The site on this PTS system IIB component (L-Asc family, from Clostridiaceae) posed a problem of mixed chemistry. A binder had to cover a helix rich in methionine and other greasy side chains while accommodating the backbone groups and charges around it. All structures and effects described here were computed, and none was checked by experiment.

Target sequence: MSEKLKVLAVCGFGIGTSLMLKMNIETVLKNNSIEAEVENIDITSAVAMHCDMIFTSSEFYDELKDKVSVPLIRINNFLSNKEIEEKAMPIIKEILFD

Starting minibinder, 93 residues: SLSPKEVLRIRRRIGREVMAFYGFVLAKGLFTKRAVREIAKLTLRGLRKYGFSKSILRKIEDLKNEVVSHEKLNRKIIKDFFYRMYYIIMYSN

Predicted starting complex, target first:
């Protein structure tokens, strides 16, 4: 496993909403002492990029789940650090400790 | 090449997303240079993707540089940034 977790954030609603998700993911990971590189990316690029995990909205989840092999996390409330933490941390523990 | 109707739809979509992020900045108290740099970067990427003129791109870059040149940002400076950003996206050529 690399020193930094490579995380993609894919949002169906555009620039602002993707940035909200990115910044909340970064806050959650920092608060849990996880070093990560989080990048906003469109869905087309996300399929082609190497990463350790992907966060996405409901609108893109069904499209991505058949196209990517990495863990794919659906977030309903981009403002909820609790939702992000609860869904992300079990998966991150698997990535870092397996 | 995009039609005038398609261009207006794209301007409206990007403008709405910028103002949604402004709401997030207010809710989180993120009156930071990083917030300004990040939204400008993604907005420029979006506008460039759809072939908007270098004039619009330059206006957004110049606005970002002006705002981040302040020693410290506050809510008033951030409000001015987002309203001017929105205006450039919606009405500039």
């Amino acid at each position: 496993m690399s020193e930094k977790l490579k995380v993609l954030a894919v949002c169906g609603f555009g620039i602002g909403t993707s940035l909200m998700l990115k910044m909340n993911i970064e806050t959650v990971l920092k608060n849990n002492s996880i070093e990560a590189e989080v990048e906003n990316i469109d869905i087309t690029s996300a399929v082609a990029m190497h990463c350790d995990m992907i966060f996405t909205s409901s609108e893109f989840y069904d499209e991505l789940k058949d196209k990517v092999s990495v863990p794919l996390i659906r977030i309903n409330n981009f403002l909820s650090n609790k939702e992000i933490e609860e869904k992300a941390m079990p998966i991150i523990k698997e990535i870092l400790f397996d | 090449s995009l039609s005038p109707k398609e261009v207006l739809r794209i301007r409206r979509r990007i403008g709405r997303e910028v103002m949604a992020f402004y709401g997030f900045v207010l809710a989180k108290g993120l009156f930071t240079k990083r917030a300004v740099r990040e939204i400008a970067k993604l907005t420029l990427r979006g506008l460039r993707k759809y072939g908007f003129s270098k004039s619009i791109l330059r206006k957004i870059e110049d606005l970002k540089n002006e705002v981040v040149s302040h020693e410290k940002l506050n809510r008033k400076i951030i409000k001015d940034f987002f309203y001017r950003m929105y205006y450039i996206i919606m009405y500039s050529n």

Each mutant was made from the baseline, the best design up to that point, and its substitutions were carried forward only if it did better.

## Mutant 1: I14M and F24V

On the binder's first helix, I14 touched target I15, and F24 lay against target M20, M23, N24 and L79. Together, I14M and F24V appeared to impair predicted binding severely. No reliable complex emerged. Losing the ring was a plausible cause, but this pair could not separate the two effects.

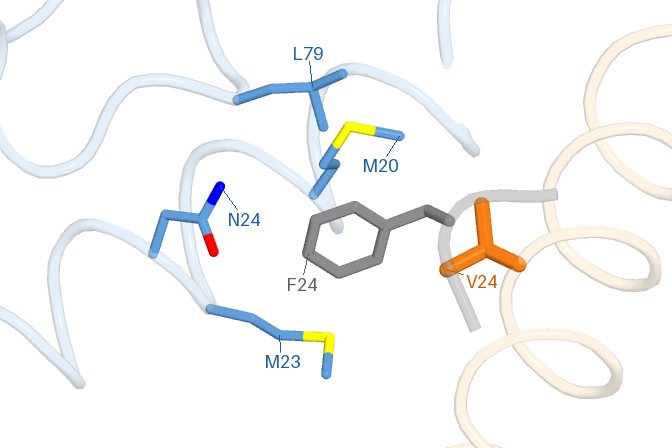
F24V is shown beside target M20, M23, N24 and L79, with the old side chain gray, the new one orange and target residues blue. In every panel, a dashed line is a polar contact in that particular model; only those that persist from model to model count as bonds in the text.

## Mutant 2: N74D

Binder N74 sat in a loop, with no lasting target contact. Following N74D, predicted binding was essentially unaltered, and the substitution was dropped. Aspartate made no consistent contact either, so its charge probably lay too far away to matter.

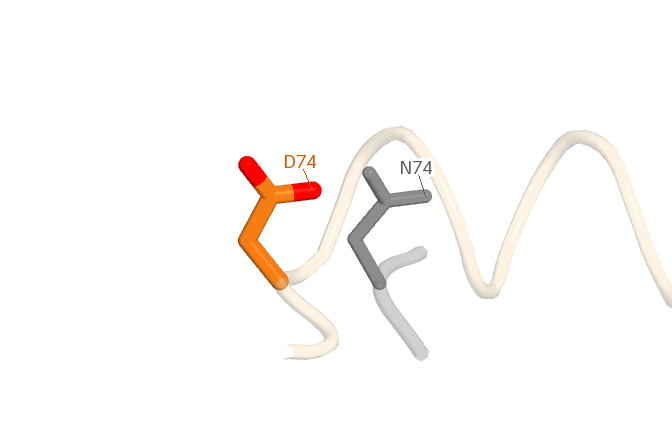
N74D is shown with no target residue near enough to draw.

## Mutant 3: E38I and I39R

On the binder's second helix, E38 formed a salt bridge with target K22 and touched L19 and M23, while binder I39 also met target L19. With E38I and I39R, modelled binding deteriorated sharply. The binder could not be placed with confidence. Either the lost bridge or a charge beside leucine might have been responsible.

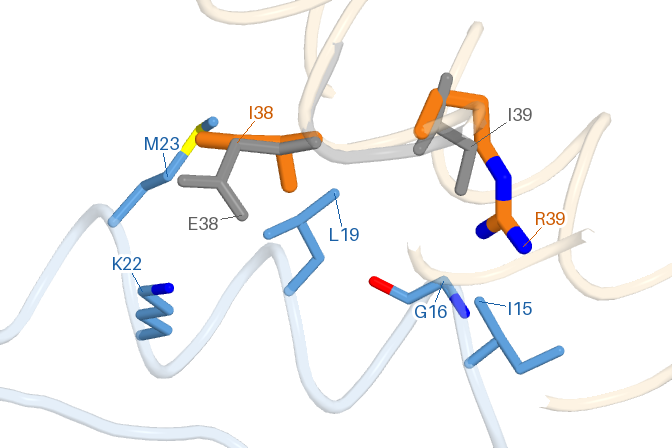
E38I and I39R are overlaid on the earlier design's pose, with target I15, G16, L19, K22 and M23.

## Mutant 4: R34F

Binder R34 paired with target E26 but also sat near the like charge of target K22. Under R34F, computed binding was far worse, with no dependable pose. The salt bridge was probably worth more than any relief from repulsion.

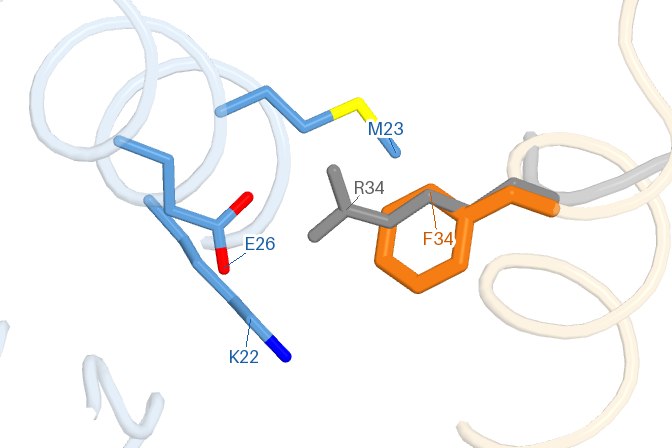
R34F is shown with target K22, M23 and E26.

## Mutant 5: E17N

Binder E17 touched target G14 and hydrogen-bonded to T17 and the backbone of G16 and T17. The prediction for E17N was a probable impairment, and the binder's placement became uncertain. A carboxylate suits the free backbone amides at the start of a helix, and the shorter, neutral asparagine presumably capped them poorly.

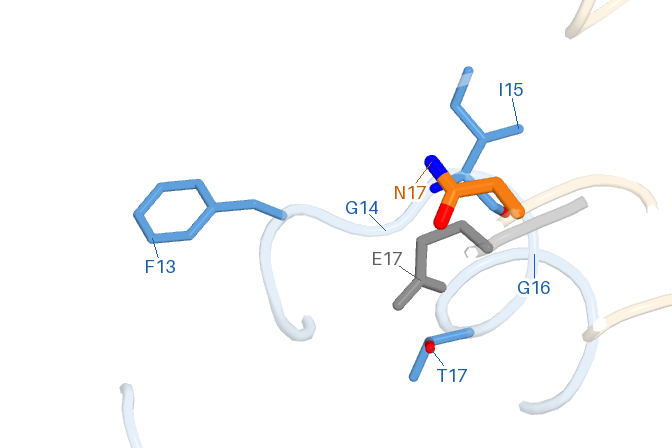
E17N is shown with target F13 through T17.

## Mutant 6: F24V

Here valine alone replaced the binder ring that covered target M20, M23, N24 and L79. The F24V mutant was expected to bind far less tightly than the baseline. It gave no convincing complex even with binder I14 intact, suggesting that valine was too small to span this patch.

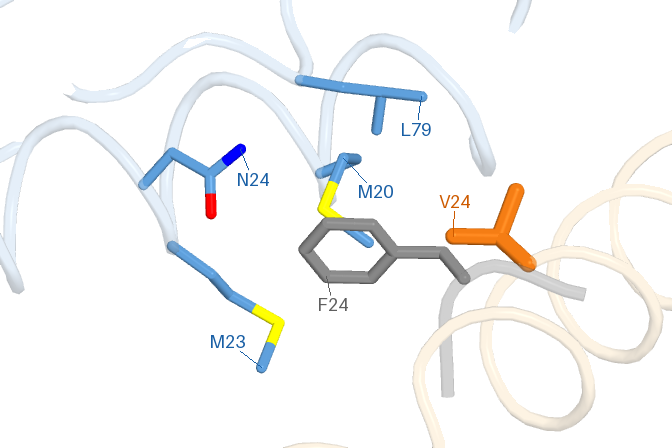
F24V is shown against target M20, M23, N24 and L79.

## Mutant 7: E17T and I39L

Binder E17 capped the target helix at G16 and T17, and binder I39 rested on target L19. E17T with I39L appeared to weaken modelled binding greatly. No trustworthy pose remained. Threonine probably could not reproduce the cap, although the leucine may have contributed.

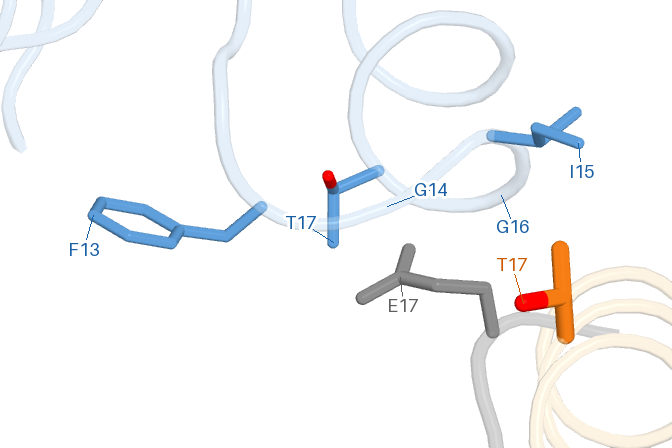
E17T is shown with target F13 through T17.

## Mutant 8: F24Y

This substitution added a hydroxyl to the binder ring lying on target M20, M23, N24 and L79. Following F24Y, predicted binding was enhanced, and the mutant became the baseline. Tyrosine kept all those contacts and added a hydrogen bond to target N24, which likely explained the gain.

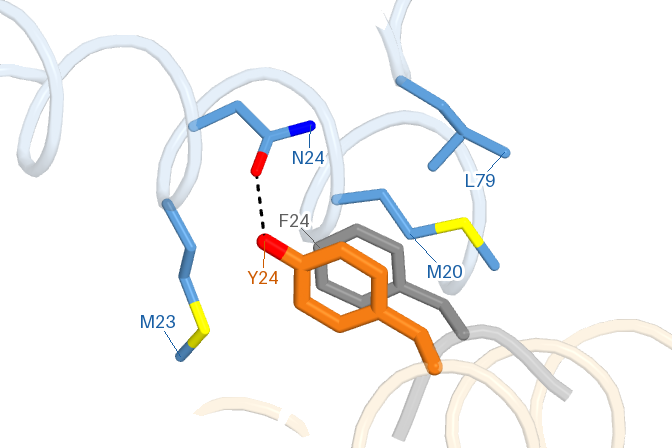
F24Y is shown with target M20, M23, N24 and L79.

## Mutant 9: F21L and Y24A

Binder F21 covered target L19 and M23, while binder Y24 held the adjoining patch around target M20 and N24. With F21L and Y24A, computed binding deteriorated steeply. The complex was no longer well defined, probably because too much hydrophobic surface had gone, though neither ring's share was isolated.

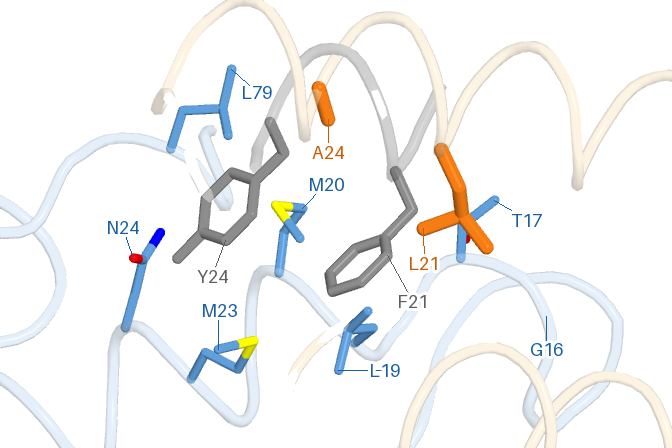
F21L and Y24A are shown with target G16, T17, L19, M20, M23, N24 and L79.

## Mutant 10: V25A and G46Q

Neither V25, on the binder's first helix, nor G46, on its second, consistently reached the target. Under V25A and G46Q, predicted binding was better, and both were carried forward.

Binder A25 remained out of contact, but Q46 lay against target F13 and I15 and hydrogen-bonded to the F13 backbone. Binder I14 also gained target F13, and binder E17 traded target G14 for F13 and I15. Glutamine offered the more visible explanation, but both substitutions favor helix formation, and neither was tried alone.

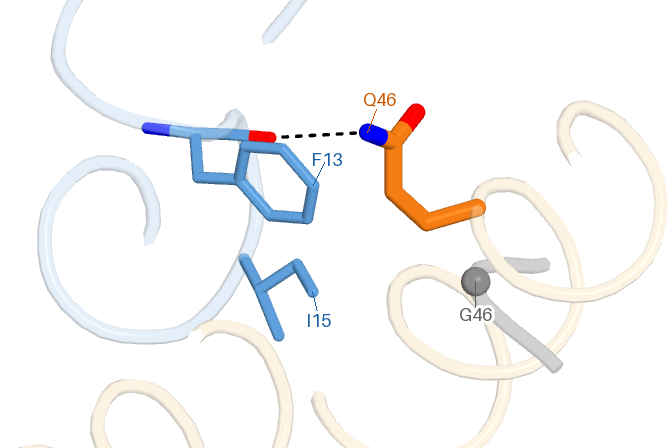
G46Q is shown with target F13 and I15.

## Mutant 11: F21L

Binder F21 now touched target G16, L19 and M23. For F21L alone, the prediction was a probable large impairment. No secure pose was found. Since leucine is also hydrophobic, the ring's breadth and shape seemed to matter.

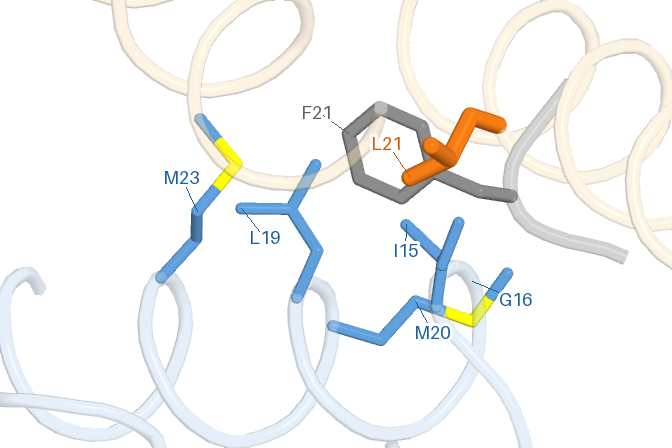
F21L is shown with target I15, G16, L19, M20 and M23.

## Mutant 12: Y24K

Binder Y24 covered target M20, M23 and L79 and hydrogen-bonded to N24. The Y24K mutant was expected to bind much less tightly than the baseline. Lysine kept target M20 and L79 but lost M23 and N24. Elsewhere, binder F21 and L30 picked up target M20, while binder R13 and I14 lost their packing around target F13 and I15. A flexible, charged chain was apparently no replacement for a flat ring.

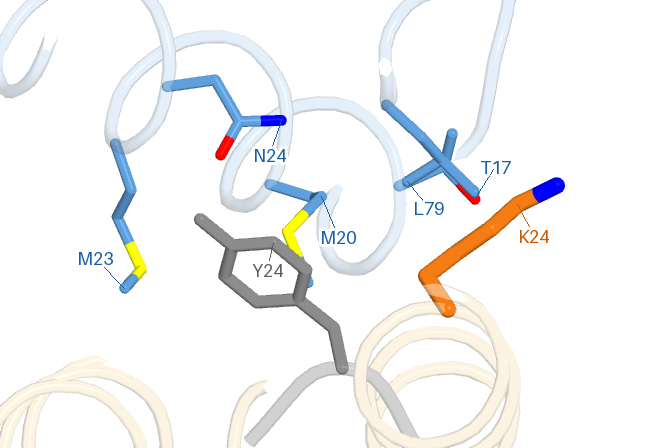
Y24K is shown with target T17, M20, M23, N24 and L79.

## Mutant 13: E38V and R45P

Binder E38 touched target L19 and bridged to K22, whereas binder R45 only grazed target G14, N40 and I41. E38V with R45P appeared to damage predicted binding badly, leaving the pose unresolved. Valine could not form the bridge and proline tends to break helices, so either could have been the cause.

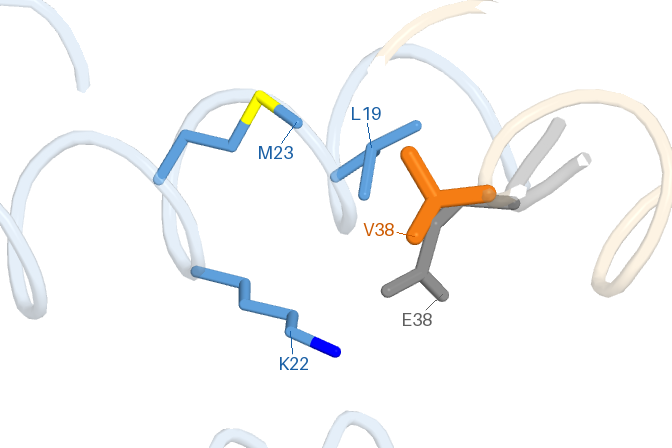
E38V is shown with target L19, K22 and M23.

## Mutant 14: E17R

Binder E17 lay against target F13, I15 and T17 while capping the helix. Following E17R, modelled binding was greatly reduced, and no credible complex formed. Arginine donates hydrogen bonds, whereas these backbone amides presumably needed an acceptor.

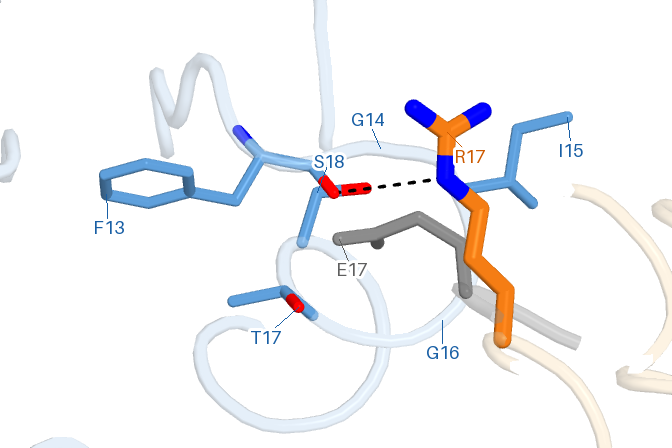
E17R is shown with target F13 through S18.

## Mutant 15: E38R

This substitution reversed the binder charge that sat beside target L19 and paired with K22. With E38R, computed binding deteriorated drastically, and the binder had no settled position. Attraction to the target lysine had probably become repulsion.

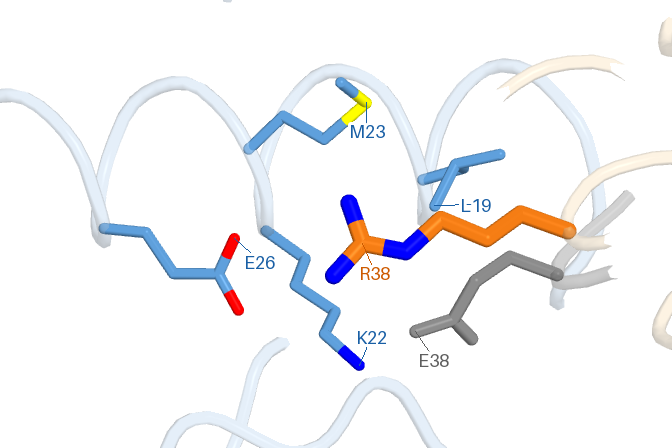
E38R is shown with target L19, K22, M23 and E26.

## Mutant 16: I14Y and A20I

Binder I14 contacted target F13 and I15, and binder A20 just brushed target M20. Under I14Y and A20I, predicted binding was worse. The tyrosine kept only target I15, and the new isoleucine merely skimmed target T17 and M20. Binder Q46 also lost its hydrogen bond to the target F13 backbone. Extra bulk at either position may have nudged the binder away from that loop.

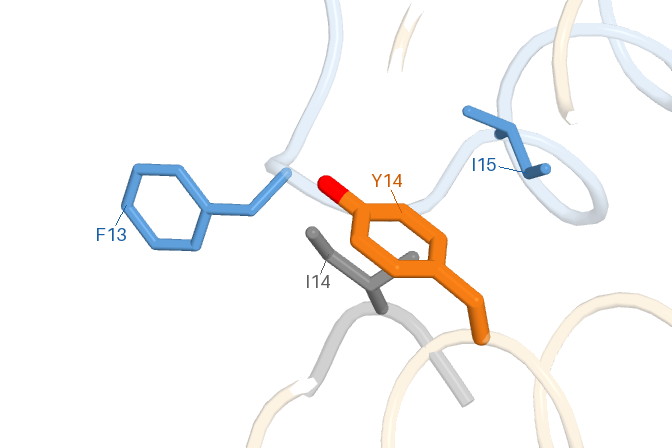
I14Y is shown with target F13 and I15.

## Mutant 17: R13E and L42S

Binder R13 rested on target F13, and binder L42 on target I15, L19 and N40. The prediction for R13E with L42S was a probable improvement, and both entered the baseline.

Binder E13 still touched target F13, while S42 kept target I15, gave up L19 and hydrogen-bonded to N40. Binder R45 gained a salt bridge with target E39, and binder E38 and Q46 reached target M23 and D42, respectively. The small serine may have let the second helix settle nearer the target strand, although the charge reversal could also have helped.

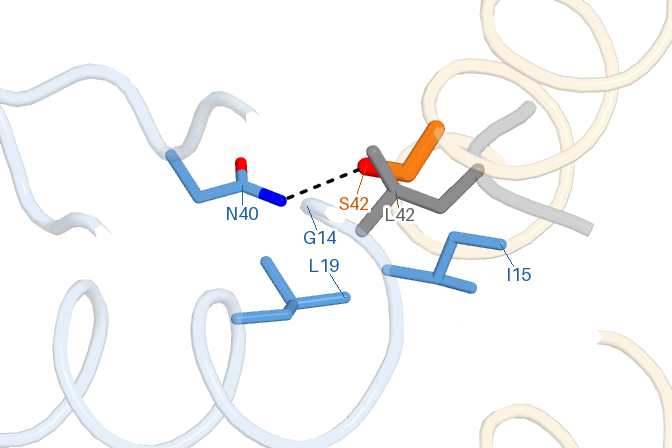
L42S is shown with target G14, I15, L19 and N40.

## Mutant 18: R34K

Binder R34 still paired with target E26, close to K22. The R34K mutant was expected to bind less tightly than the baseline. Lysine preserved the bridge and avoided the like charge, yet binder Y24 lost its packing against target M23 and N24. The local contacts did not explain the decline, though arginine's reach may have helped seat the binder.

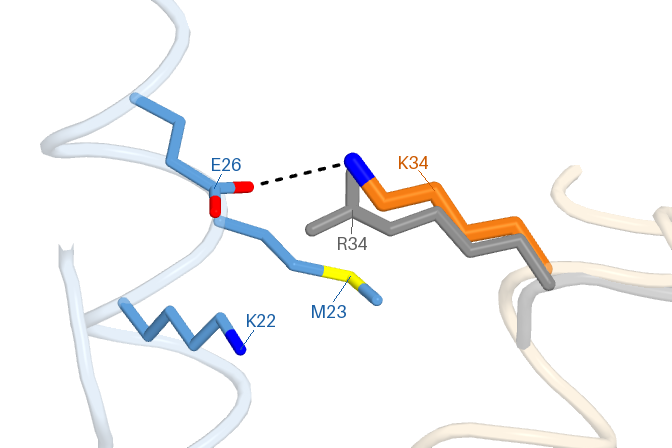
R34K is shown with target K22, M23 and E26.

## Mutant 19: E38D

Binder E38 lay across target L19 and M23 and bridged to K22. E38D appeared to impair modelled binding. Aspartate retained the same partners, so the contacts offered no explanation; perhaps the shorter chain reached them with poorer geometry.

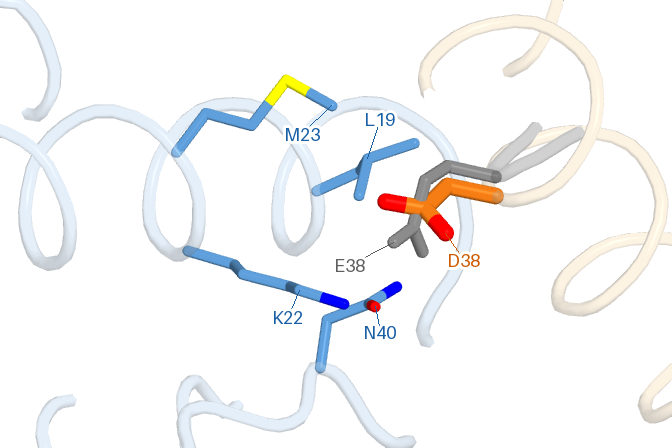
E38D is shown with target L19, K22, M23 and N40.

## The resulting design

Mutant 17 was the best overall. It carried R13E, F24Y, V25A, L42S and G46Q, and its predicted binding was far better than the starting design's, with a confidently modelled interface.

Final sequence: SLSPKEVLRIRREIGREVMAFYGYALAKGLFTKRAVREIAKSTLRQLRKYGFSKSILRKIEDLKNEVVSHEKLNRKIIKDFFYRMYYIIMYSN

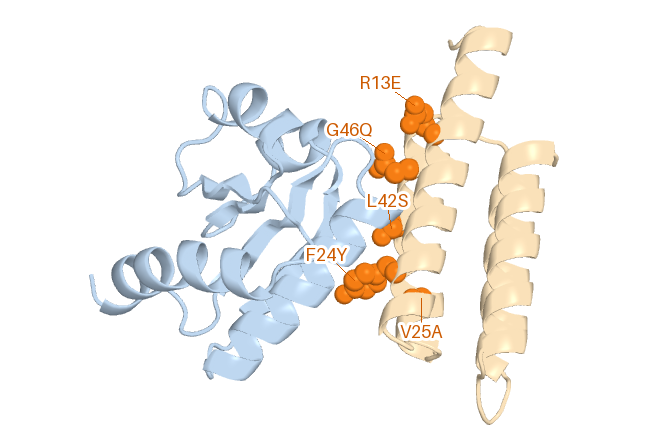
The whole final complex is shown with the target pale blue, the binder pale orange and side chains that differ from the start as orange spheres.

## What the predictions favored

On the binder's first helix, the predictions favored aromatic rings over the target's greasy patch: phenylalanine at 21 against target L19 and M23, and tyrosine at 24 spanning M20, M23 and L79 while bonding to N24. They also favored glutamate at 17 to cap the target helix. On the second helix, arginine at 34 and glutamate at 38 matched target E26 and K22, and even shorter residues of the same charge did worse.

At the rim, the better designs had serine at binder position 42 and glutamine at 46, hydrogen-bonding to target N40 and the F13 backbone, though each arrived with a second substitution. Nearby, binder K41 and R45 paired with target E39, and binder K49 with target D42.

The predictions argued against removing either ring, shortening the charged residues at binder positions 17, 34 and 38, or neutralizing or reversing them. More tentatively, they also discouraged added bulk at 14 and 20 and proline within the second helix.